# Mutating a minibinder against an ArsR family regulator

The target is a bacterial ArsR family transcriptional regulator.

Target sequence: MLEGVLGNINKERVLVYLIARGDGYPREIAAFFNAPLTPIQKQAENLESAGVLYSRFVGRSRVYALNPRCVYINELTALINRILEFYPEDIYDALMNNRRRPRKPEKPLKLTRANG

Starting minibinder: DEIKYLKKLFKESYEIGKKILEKVKKYKDPDIQEDLLAQIKFAKEYFEKILKDIEDNDDDDGEKIKKYLSKYFIFFNFFLIKIILKYLQ

The two are predicted to dock like this:
């Protein structure tokens, strides 16, 4: 649902995915957004060359993550997180909910308000 | 309310934009930083003017207002990201 304001929608997709999930393979990113793999790979490589991402091999596959040595990584992360608040709820939930351990137990908060 | 929350978010992104521009000033031509600062100030003033005009005109459709301001806020954040990627890489 993101416009291509950065001049490339796939650059946005890579940043959004990695900020939300922490790391990822280009194939996972492309599958999540239903996007072609090659443009996703190209944008991940470009972002690594720019120092925004770093990668490492896990087996034969390259995993990307945010580069903690990038001097503006905190500002970039904050801005992307603000954009994520306006993503469609199903996309946002899918990005955040695919952790190994979802941390939000289902509780009806209304019934604990008045009683200790 | 949602409009008050949008206003808070815009203010926070504006502060992030100022931090970005201080780094541009540190590593690039200060004239570039001054031009970019004027642009983010204009965006902030435009957002605030739109918000005031809508409030003064009796907002009968809060969802319509929210959609418009949200779209502009998203654009502003992308503009700041574009500055990062163009000038700080």

All structures and binding effects described here are computed predictions, not measurements.

## p.Ile16Phe

What does an aromatic ring do at position 16 of the binder's first helix? The mutant ranks far worse than the template, the best design so far, which for now is the starting sequence. Ile16 rests against the target's Glu75 and Leu79, but with Phe the complex cannot be modelled reliably. The ring may be too bulky for this spot.

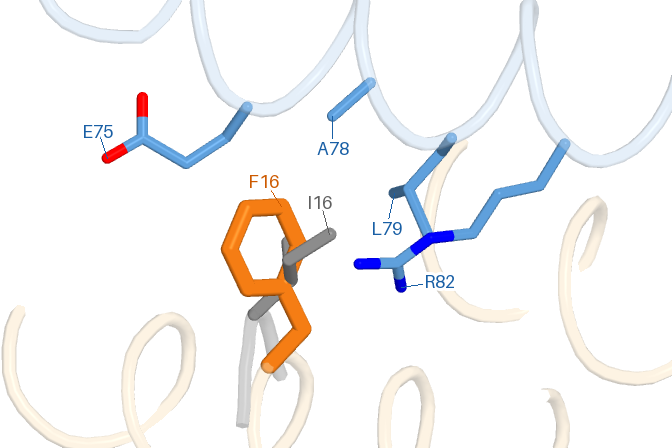
The p.Ile16Phe mutation near target Glu75, Ala78, Leu79 and Arg82, with the old side chain in gray, the new one in orange and target residues in blue. Throughout, dashed lines are the polar contacts of just the one model drawn; the discussion ignores those that don't recur across predictions.

## p.Ile16Met + p.Gln89Asn

How about a flexible Met here, with a shorter amide at the binder's C-terminus? The pair is predicted to diminish binding. Met16 keeps target Glu75 and Leu79 and reaches Ala78 too, while Asn89 only grazes target Ala50, against which Gln89 sits. Either mutation could be responsible.

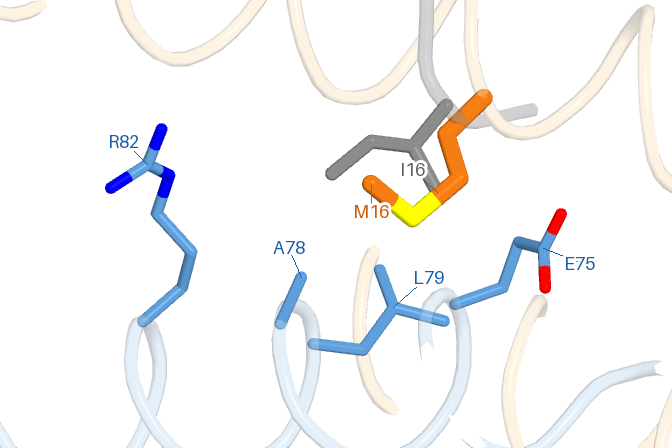
The p.Ile16Met mutation beside target Glu75, Ala78, Leu79 and Arg82.

## p.Glu12Trp + p.Ile84Trp + p.Gln89Trp

Can the interface take three tryptophans? The calculation strongly disfavors them and finds no dependable binding arrangement. In the template, Glu12 forms a salt bridge with target Arg82, Ile84 in the third helix nestles against target Tyr72, Glu75 and Leu76, and Gln89 meets target Ala50. Crowding and the removed charge are both plausible causes.

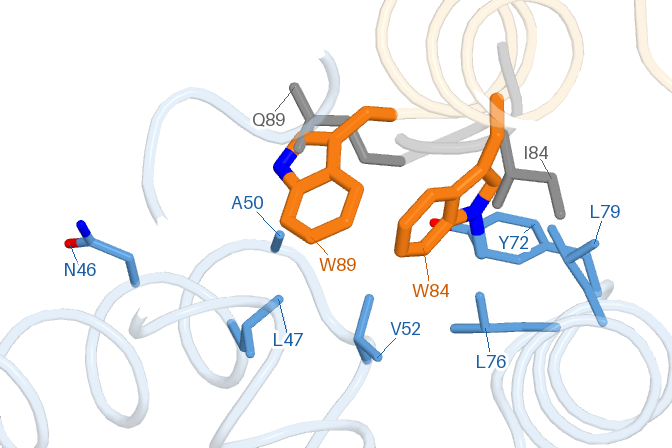
The p.Ile84Trp and p.Gln89Trp mutations among target Leu47, Ala50, Val52, Tyr72 and Leu76.

## p.Lys19Ser + p.Ile74Leu

What follows from a small hydroxyl residue in the first helix and an Ile-to-Leu swap in the third? The modelled interaction gets stronger. Lys19 only brushes target Glu75, whereas Ser19 sits against it and forms a hydrogen bond. Leu74 keeps the contact with target Phe86 and adds Met1 and Ile83, and binder Phe78 also reaches that Met1. Polar pairing and hydrophobic packing may both contribute. This mutant becomes the template.

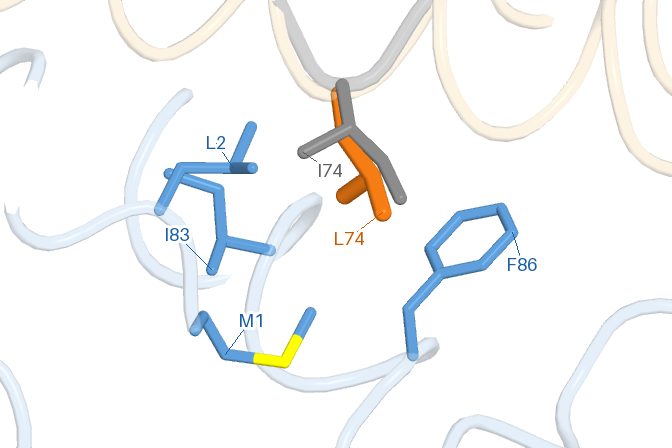
The p.Ile74Leu mutation near target Met1, Leu2, Ile83 and Phe86, with the old binder overlaid on the new pose.

## p.Glu2Leu + p.Phe73Trp

Is there room for a greasier N-terminus and a bigger ring at position 73? These mutations are expected to hurt badly, and no trustworthy complex emerges. In the template, Glu2 touches target Leu111, and Phe73 lies against target Arg82 and Phe86. The larger indole might not fit there, though it is never tested alone.

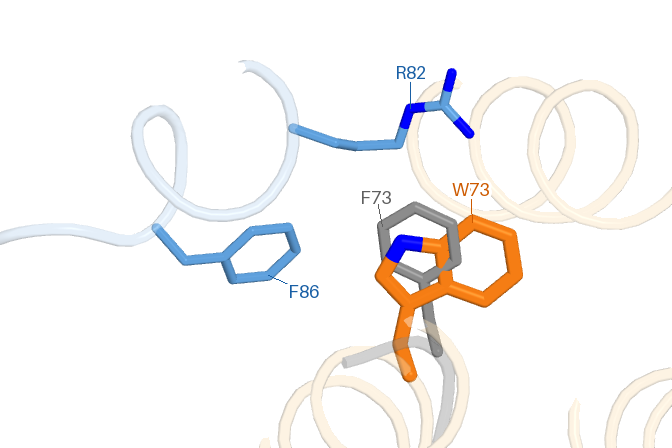
The p.Phe73Trp mutation next to target Arg82 and Phe86.

## p.Glu12Lys

What happens when the charge at binder position 12 is reversed? The modelled interaction gets weaker. The salt bridge from Glu12 to target Arg82 disappears, and Lys12 finds no lasting partner. An acid probably suits this position because it faces a positively charged guanidinium group.

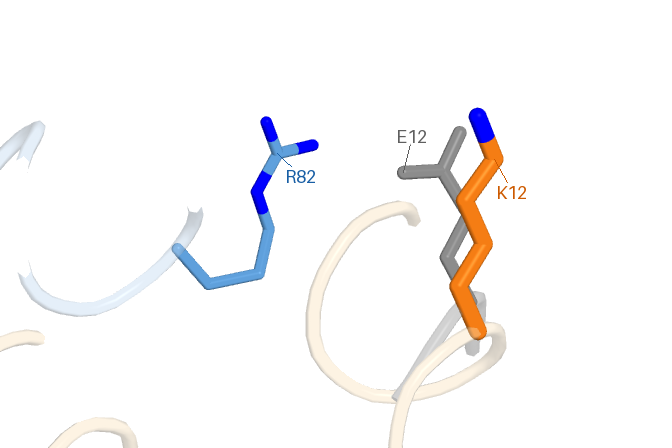
The p.Glu12Lys mutation and target Arg82.

## p.Ile16Thr

How does a small polar residue fare at position 16? Thr is predicted to boost binding. Branched like Ile, it keeps the contacts with target Glu75 and Leu79, and it adds a hydrogen bond to Arg82. Binder Ser13 now hydrogen-bonds to that arginine too, while binder Lys23 and Leu88 gain contacts with target Tyr72 and Val52, respectively. Taken with the Phe and Met mutants, this suggests a site suited to a compact side chain with a polar group. Thr16 joins the template.

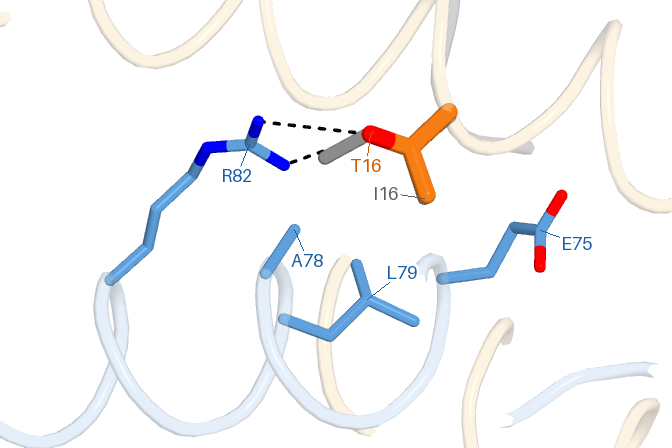
The p.Ile16Thr mutation beside target Glu75, Ala78, Leu79 and Arg82.

## p.Ser13Asp + p.Phe78Gly

What if the binder gains an acid in its first helix and gives up a ring in its third? The mutant ranks worse. Asp13 replaces the serine's hydrogen bond to target Arg82 with a salt bridge, and binder Leu9 and Asn77 also meet Arg82, but Thr16 loses its bond to it. Phe78 covers target Leu2, Val5, Leu6, Glu12 and Ile83, whereas Gly78 just skims Val5 and Leu6. Uncovering this largely hydrophobic patch is a likely cost, although the two effects cannot be separated.

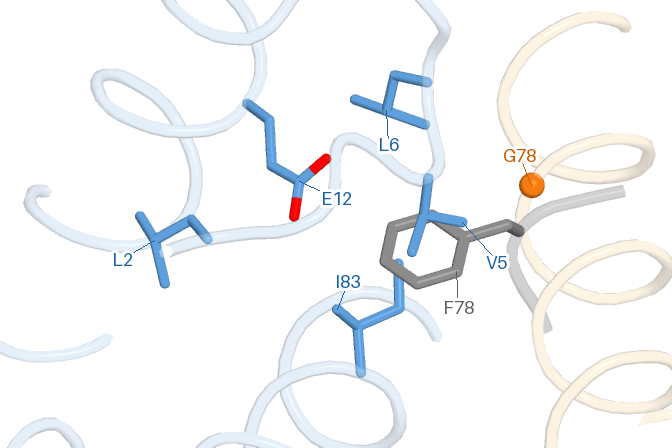
The p.Phe78Gly mutation facing target Leu2, Val5, Leu6, Glu12 and Ile83.

## p.Leu9Val

Does one carbon matter at binder position 9? The modelled interaction gets much weaker. Leu9 leans on target Phe86, while Val9 makes only a glancing contact with Arg82. Valine is presumably too short to reach the ring, and it is also a poorer helix former.

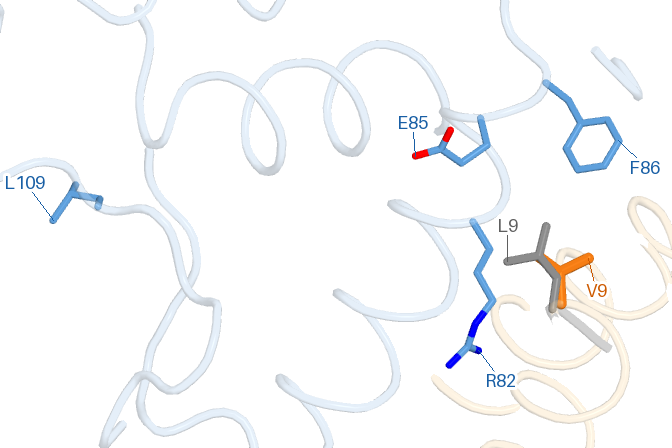
The p.Leu9Val mutation near target Arg82, Glu85 and Phe86.

## p.Ser70Arg + p.Leu85Ile + p.Leu88Gly

What comes of changing two third-helix residues and one in the loop that follows? The calculation favors the combination. Arg70 contacts target Phe86, as Ser70 does. Ile85 settles against target Lys11 and Leu47, which Leu85 only brushes, along with Val52. Gly88 gives up the leucine's packing against target Val52, Cys70 and Tyr72, and just grazes Ala50 and Tyr72. A closer fit at 85 or a more flexible tail could help, but no mutant isolates either. All three mutations enter the template.

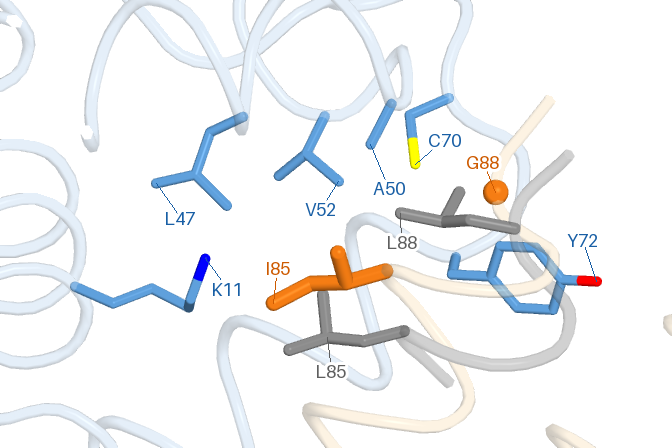
The p.Leu85Ile and p.Leu88Gly mutations near target Lys11, Leu47, Ala50, Val52, Cys70 and Tyr72.

## p.Asn77Leu

Binder Asn77 faces the hydrophobic Leu79 and Ile83 of the target, so how does leucine do in its place? It is predicted to diminish binding sharply. Leu77 keeps Ile83 but trades Leu79 for Arg82. The binder also loses the Glu12 salt bridge and Phe73 contact with Arg82, and Leu9 leaves target Phe86. Leucine may disturb the packing around the arginine.

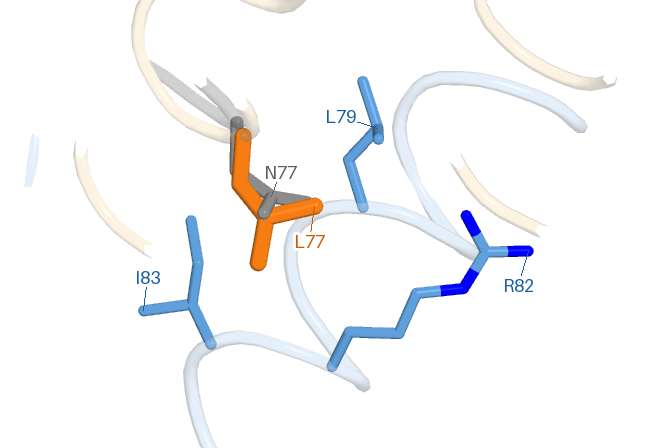
The p.Asn77Leu mutation among target Leu79, Arg82 and Ile83.

## p.Tyr87Ile

Can an aliphatic residue stand in for Tyr87, late in the binder's third helix? The swap is expected to hurt. Tyr87 hydrogen-bonds to target Tyr72 through backbone, and Ile87 makes no persistent contact. Since isoleucine has the same backbone atoms, the side chain may matter by positioning this end of the helix.

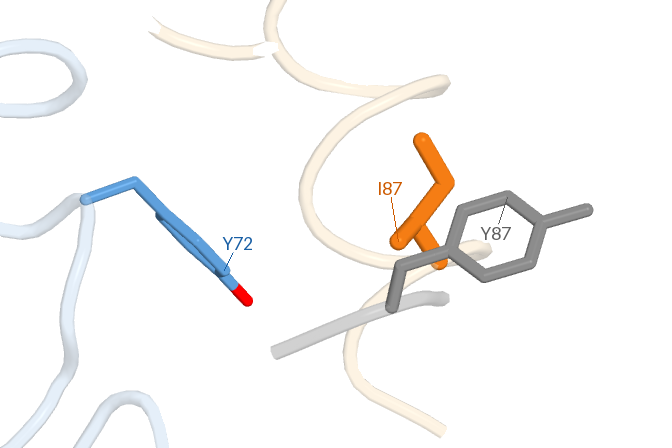
The p.Tyr87Ile mutation and target Tyr72.

## p.Ile20Val + p.Asn77Leu

How does Leu77 behave alongside a smaller residue in the first helix? This mutant ranks worse than the template. Val20 touches target Tyr72 and Glu75 just as Ile20 does, and Leu77 again shifts from target Leu79 to Arg82. Binder Ile85 gains target Val52, but Ser19 lets go of target Glu75 and Lys23 of Tyr72. The setback is milder than with Leu77 alone, for reasons the contacts leave unclear.

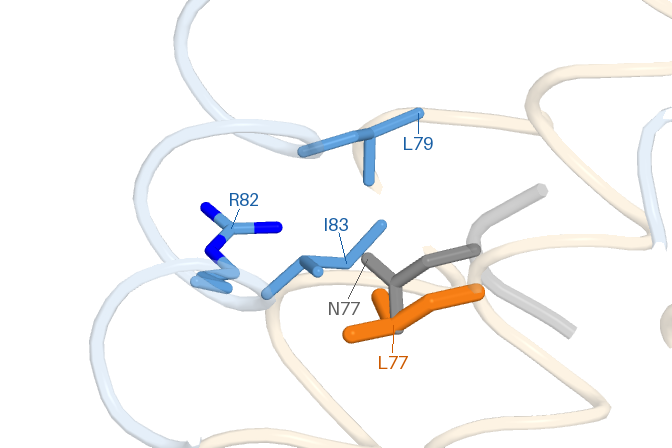
The p.Asn77Leu mutation, from the double mutant, near target Leu79, Arg82 and Ile83.

## p.Leu36Phe + p.Ile65Lys + p.Lys82Asn

Do binder residues without a stable target contact matter? This trio is disfavored by the calculation. Position 36 in the second helix and position 65 in the third still have no such contact, and Asn82 only brushes target Leu6 and Lys11. Yet binder Ile20 and Lys23 lose target Tyr72, and Lys23 loses its hydrogen bond to the backbone of target Val71. The effect may travel through the binder's own helix packing.

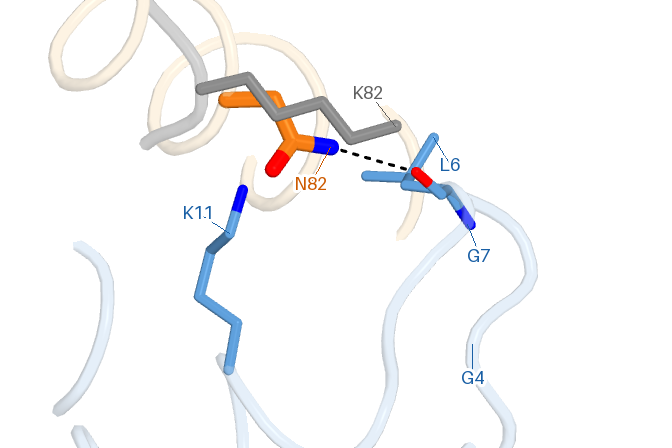
The p.Lys82Asn mutation near target Gly4, Leu6, Gly7 and Lys11.

## p.Ile20Val + p.Asp35Leu + p.Leu36Phe

What about Val20 with two hydrophobic replacements in the second helix? The modelled interaction weakens. Val20 retains target Tyr72 and Glu75, and positions 35 and 36 stay off the interface. Elsewhere, binder Lys23 parts from target Tyr72, Asn77 from Leu79, and Ile84 from Glu75. The helices may shift subtly, but no single mutation can be blamed.

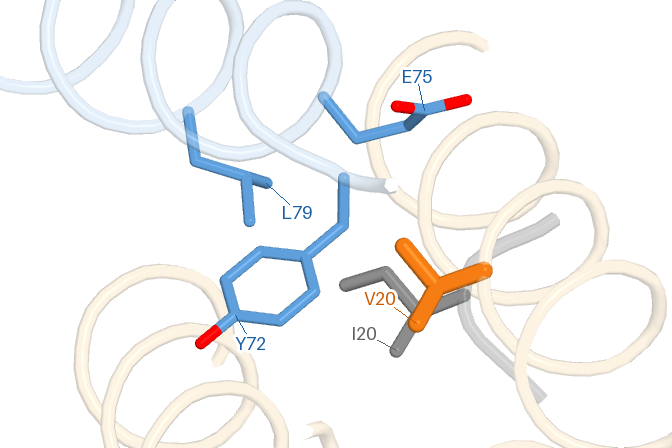
The p.Ile20Val mutation beside target Tyr72, Glu75 and Leu79.

## p.Glu2Met

Does a methionine near the binder's N-terminus make a difference? Predicted binding is essentially unchanged, and the template keeps Glu2. In this template the glutamate has no consistent target partner, and Met2 only grazes target Phe86, apparently too lightly to matter.

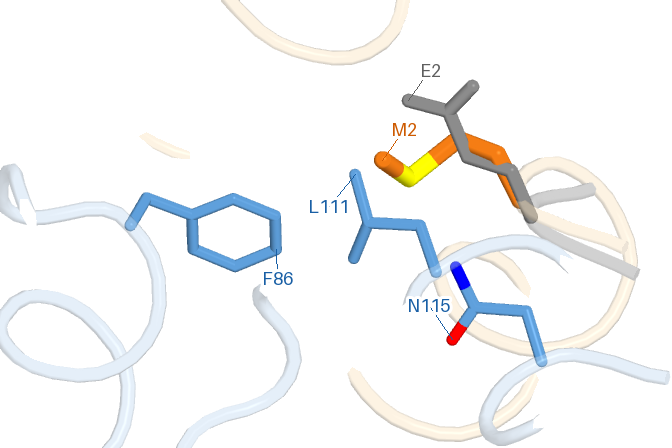
The p.Glu2Met mutation near target Phe86, Leu111 and Asn115, with the old binder overlaid on the new pose.

## p.Glu2Met + p.Leu9Val + p.Ser13Asp

How do three previously tried first-helix mutations combine? Together they are expected to hurt a great deal. Met2 has no lasting contact, and Val9 moves from target Phe86 to Arg82. Asp13 forms a salt bridge with Arg82, which binder Asn77 now touches, but Thr16 and Phe73 lose that arginine, and binder Leu6 loses Phe86. Val9 is the main suspect, since it is so costly alone in an earlier template.

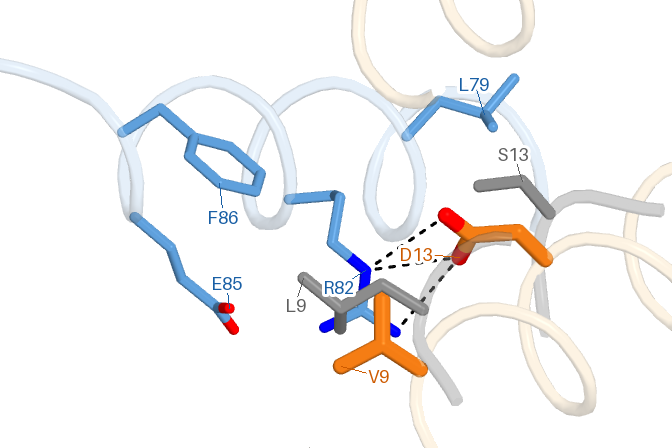
The p.Leu9Val and p.Ser13Asp mutations near target Leu79, Arg82, Glu85 and Phe86.

## p.Ile40Leu

What does a conservative swap in the binder's second helix do? The mutant ranks about level with the template and is not kept. Neither Ile40 nor Leu40 engages the target, and their similar size and chemistry probably leave the fold undisturbed.

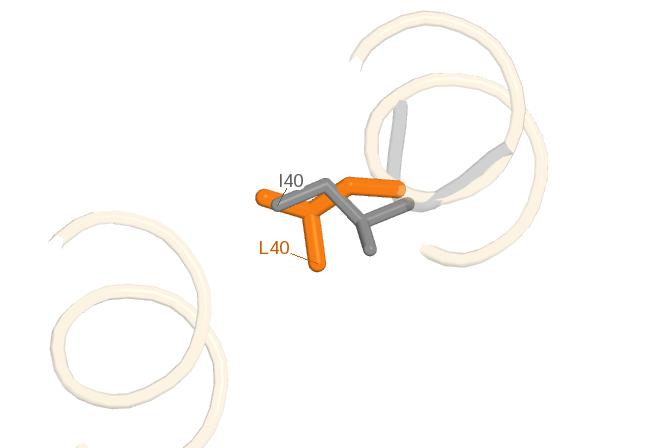
The p.Ile40Leu mutation, with the old binder overlaid on the new pose and no target residue close enough to show.

## p.Leu6Ile + p.Gly62Asp

And a leucine isomer in the first helix, paired with an acid in the third? The calculation shows no real preference, so the template stands. Binder Ile6 meets target Phe86 just as Leu6 does, and position 62 stays clear of the target as either Gly or Asp.

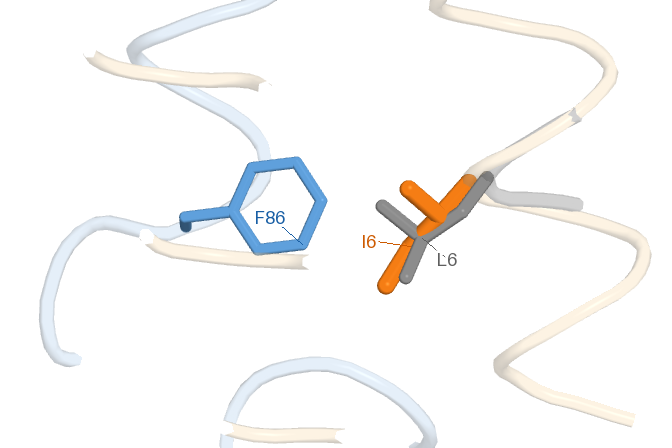
The p.Leu6Ile mutation next to target Phe86, with the old binder overlaid on the new pose.

## The final design

The best design carries p.Ile16Thr + p.Lys19Ser + p.Ser70Arg + p.Ile74Leu + p.Leu85Ile + p.Leu88Gly. It ranks far better than the starting minibinder, and its interface is predicted with confidence.

Final sequence: DEIKYLKKLFKESYETGKSILEKVKKYKDPDIQEDLLAQIKFAKEYFEKILKDIEDNDDDDGEKIKKYLRKYFLFFNFFLIKIIIKYGQ

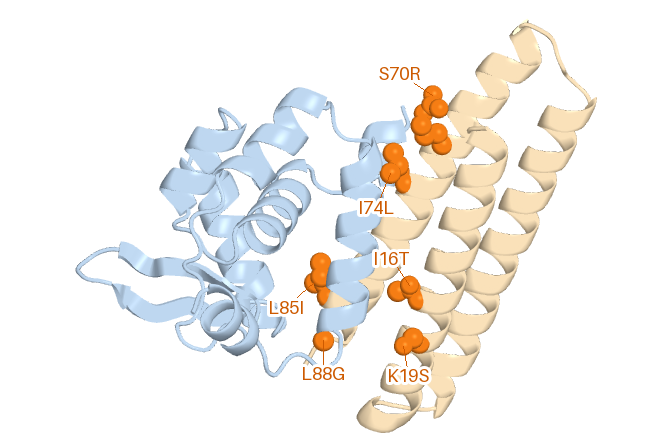
The final complex, with the target in pale blue, the binder in pale orange and side chains that differ from the start as orange spheres.

## What this target wants from a binder

The predictions favor a binder whose first and third helices combine hydrophobic packing with well-placed polar groups. Target Phe86 is surrounded by binder Leu6, Leu9, Arg70, Phe73 and Leu74, and position 9 appears to need leucine's reach. Binder Phe78, Leu80, Ile81 and Ile84 cover the nonpolar surface formed by target Leu6, Leu76, Leu79, Ile80 and Ile83, while Ile85 meets target Lys11 and Leu47.

At target Arg82, the models favor an acid at binder position 12 and small hydroxyl residues at 13 and 16, with Asn retained nearby at 77. Target Glu75 takes a hydrogen bond from binder Ser19 and a salt bridge from Lys23, and target Tyr72 is held by binder Ile20, Lys23, Ile84 and Tyr87.

The calculations argue against Val at binder position 9, Lys at 12, Phe at 16, Leu at 77 and Ile at 87. They also disfavor the combinations that introduce tryptophans, remove the Phe78 ring or make drastic changes away from the interface, although the individual culprits there remain uncertain.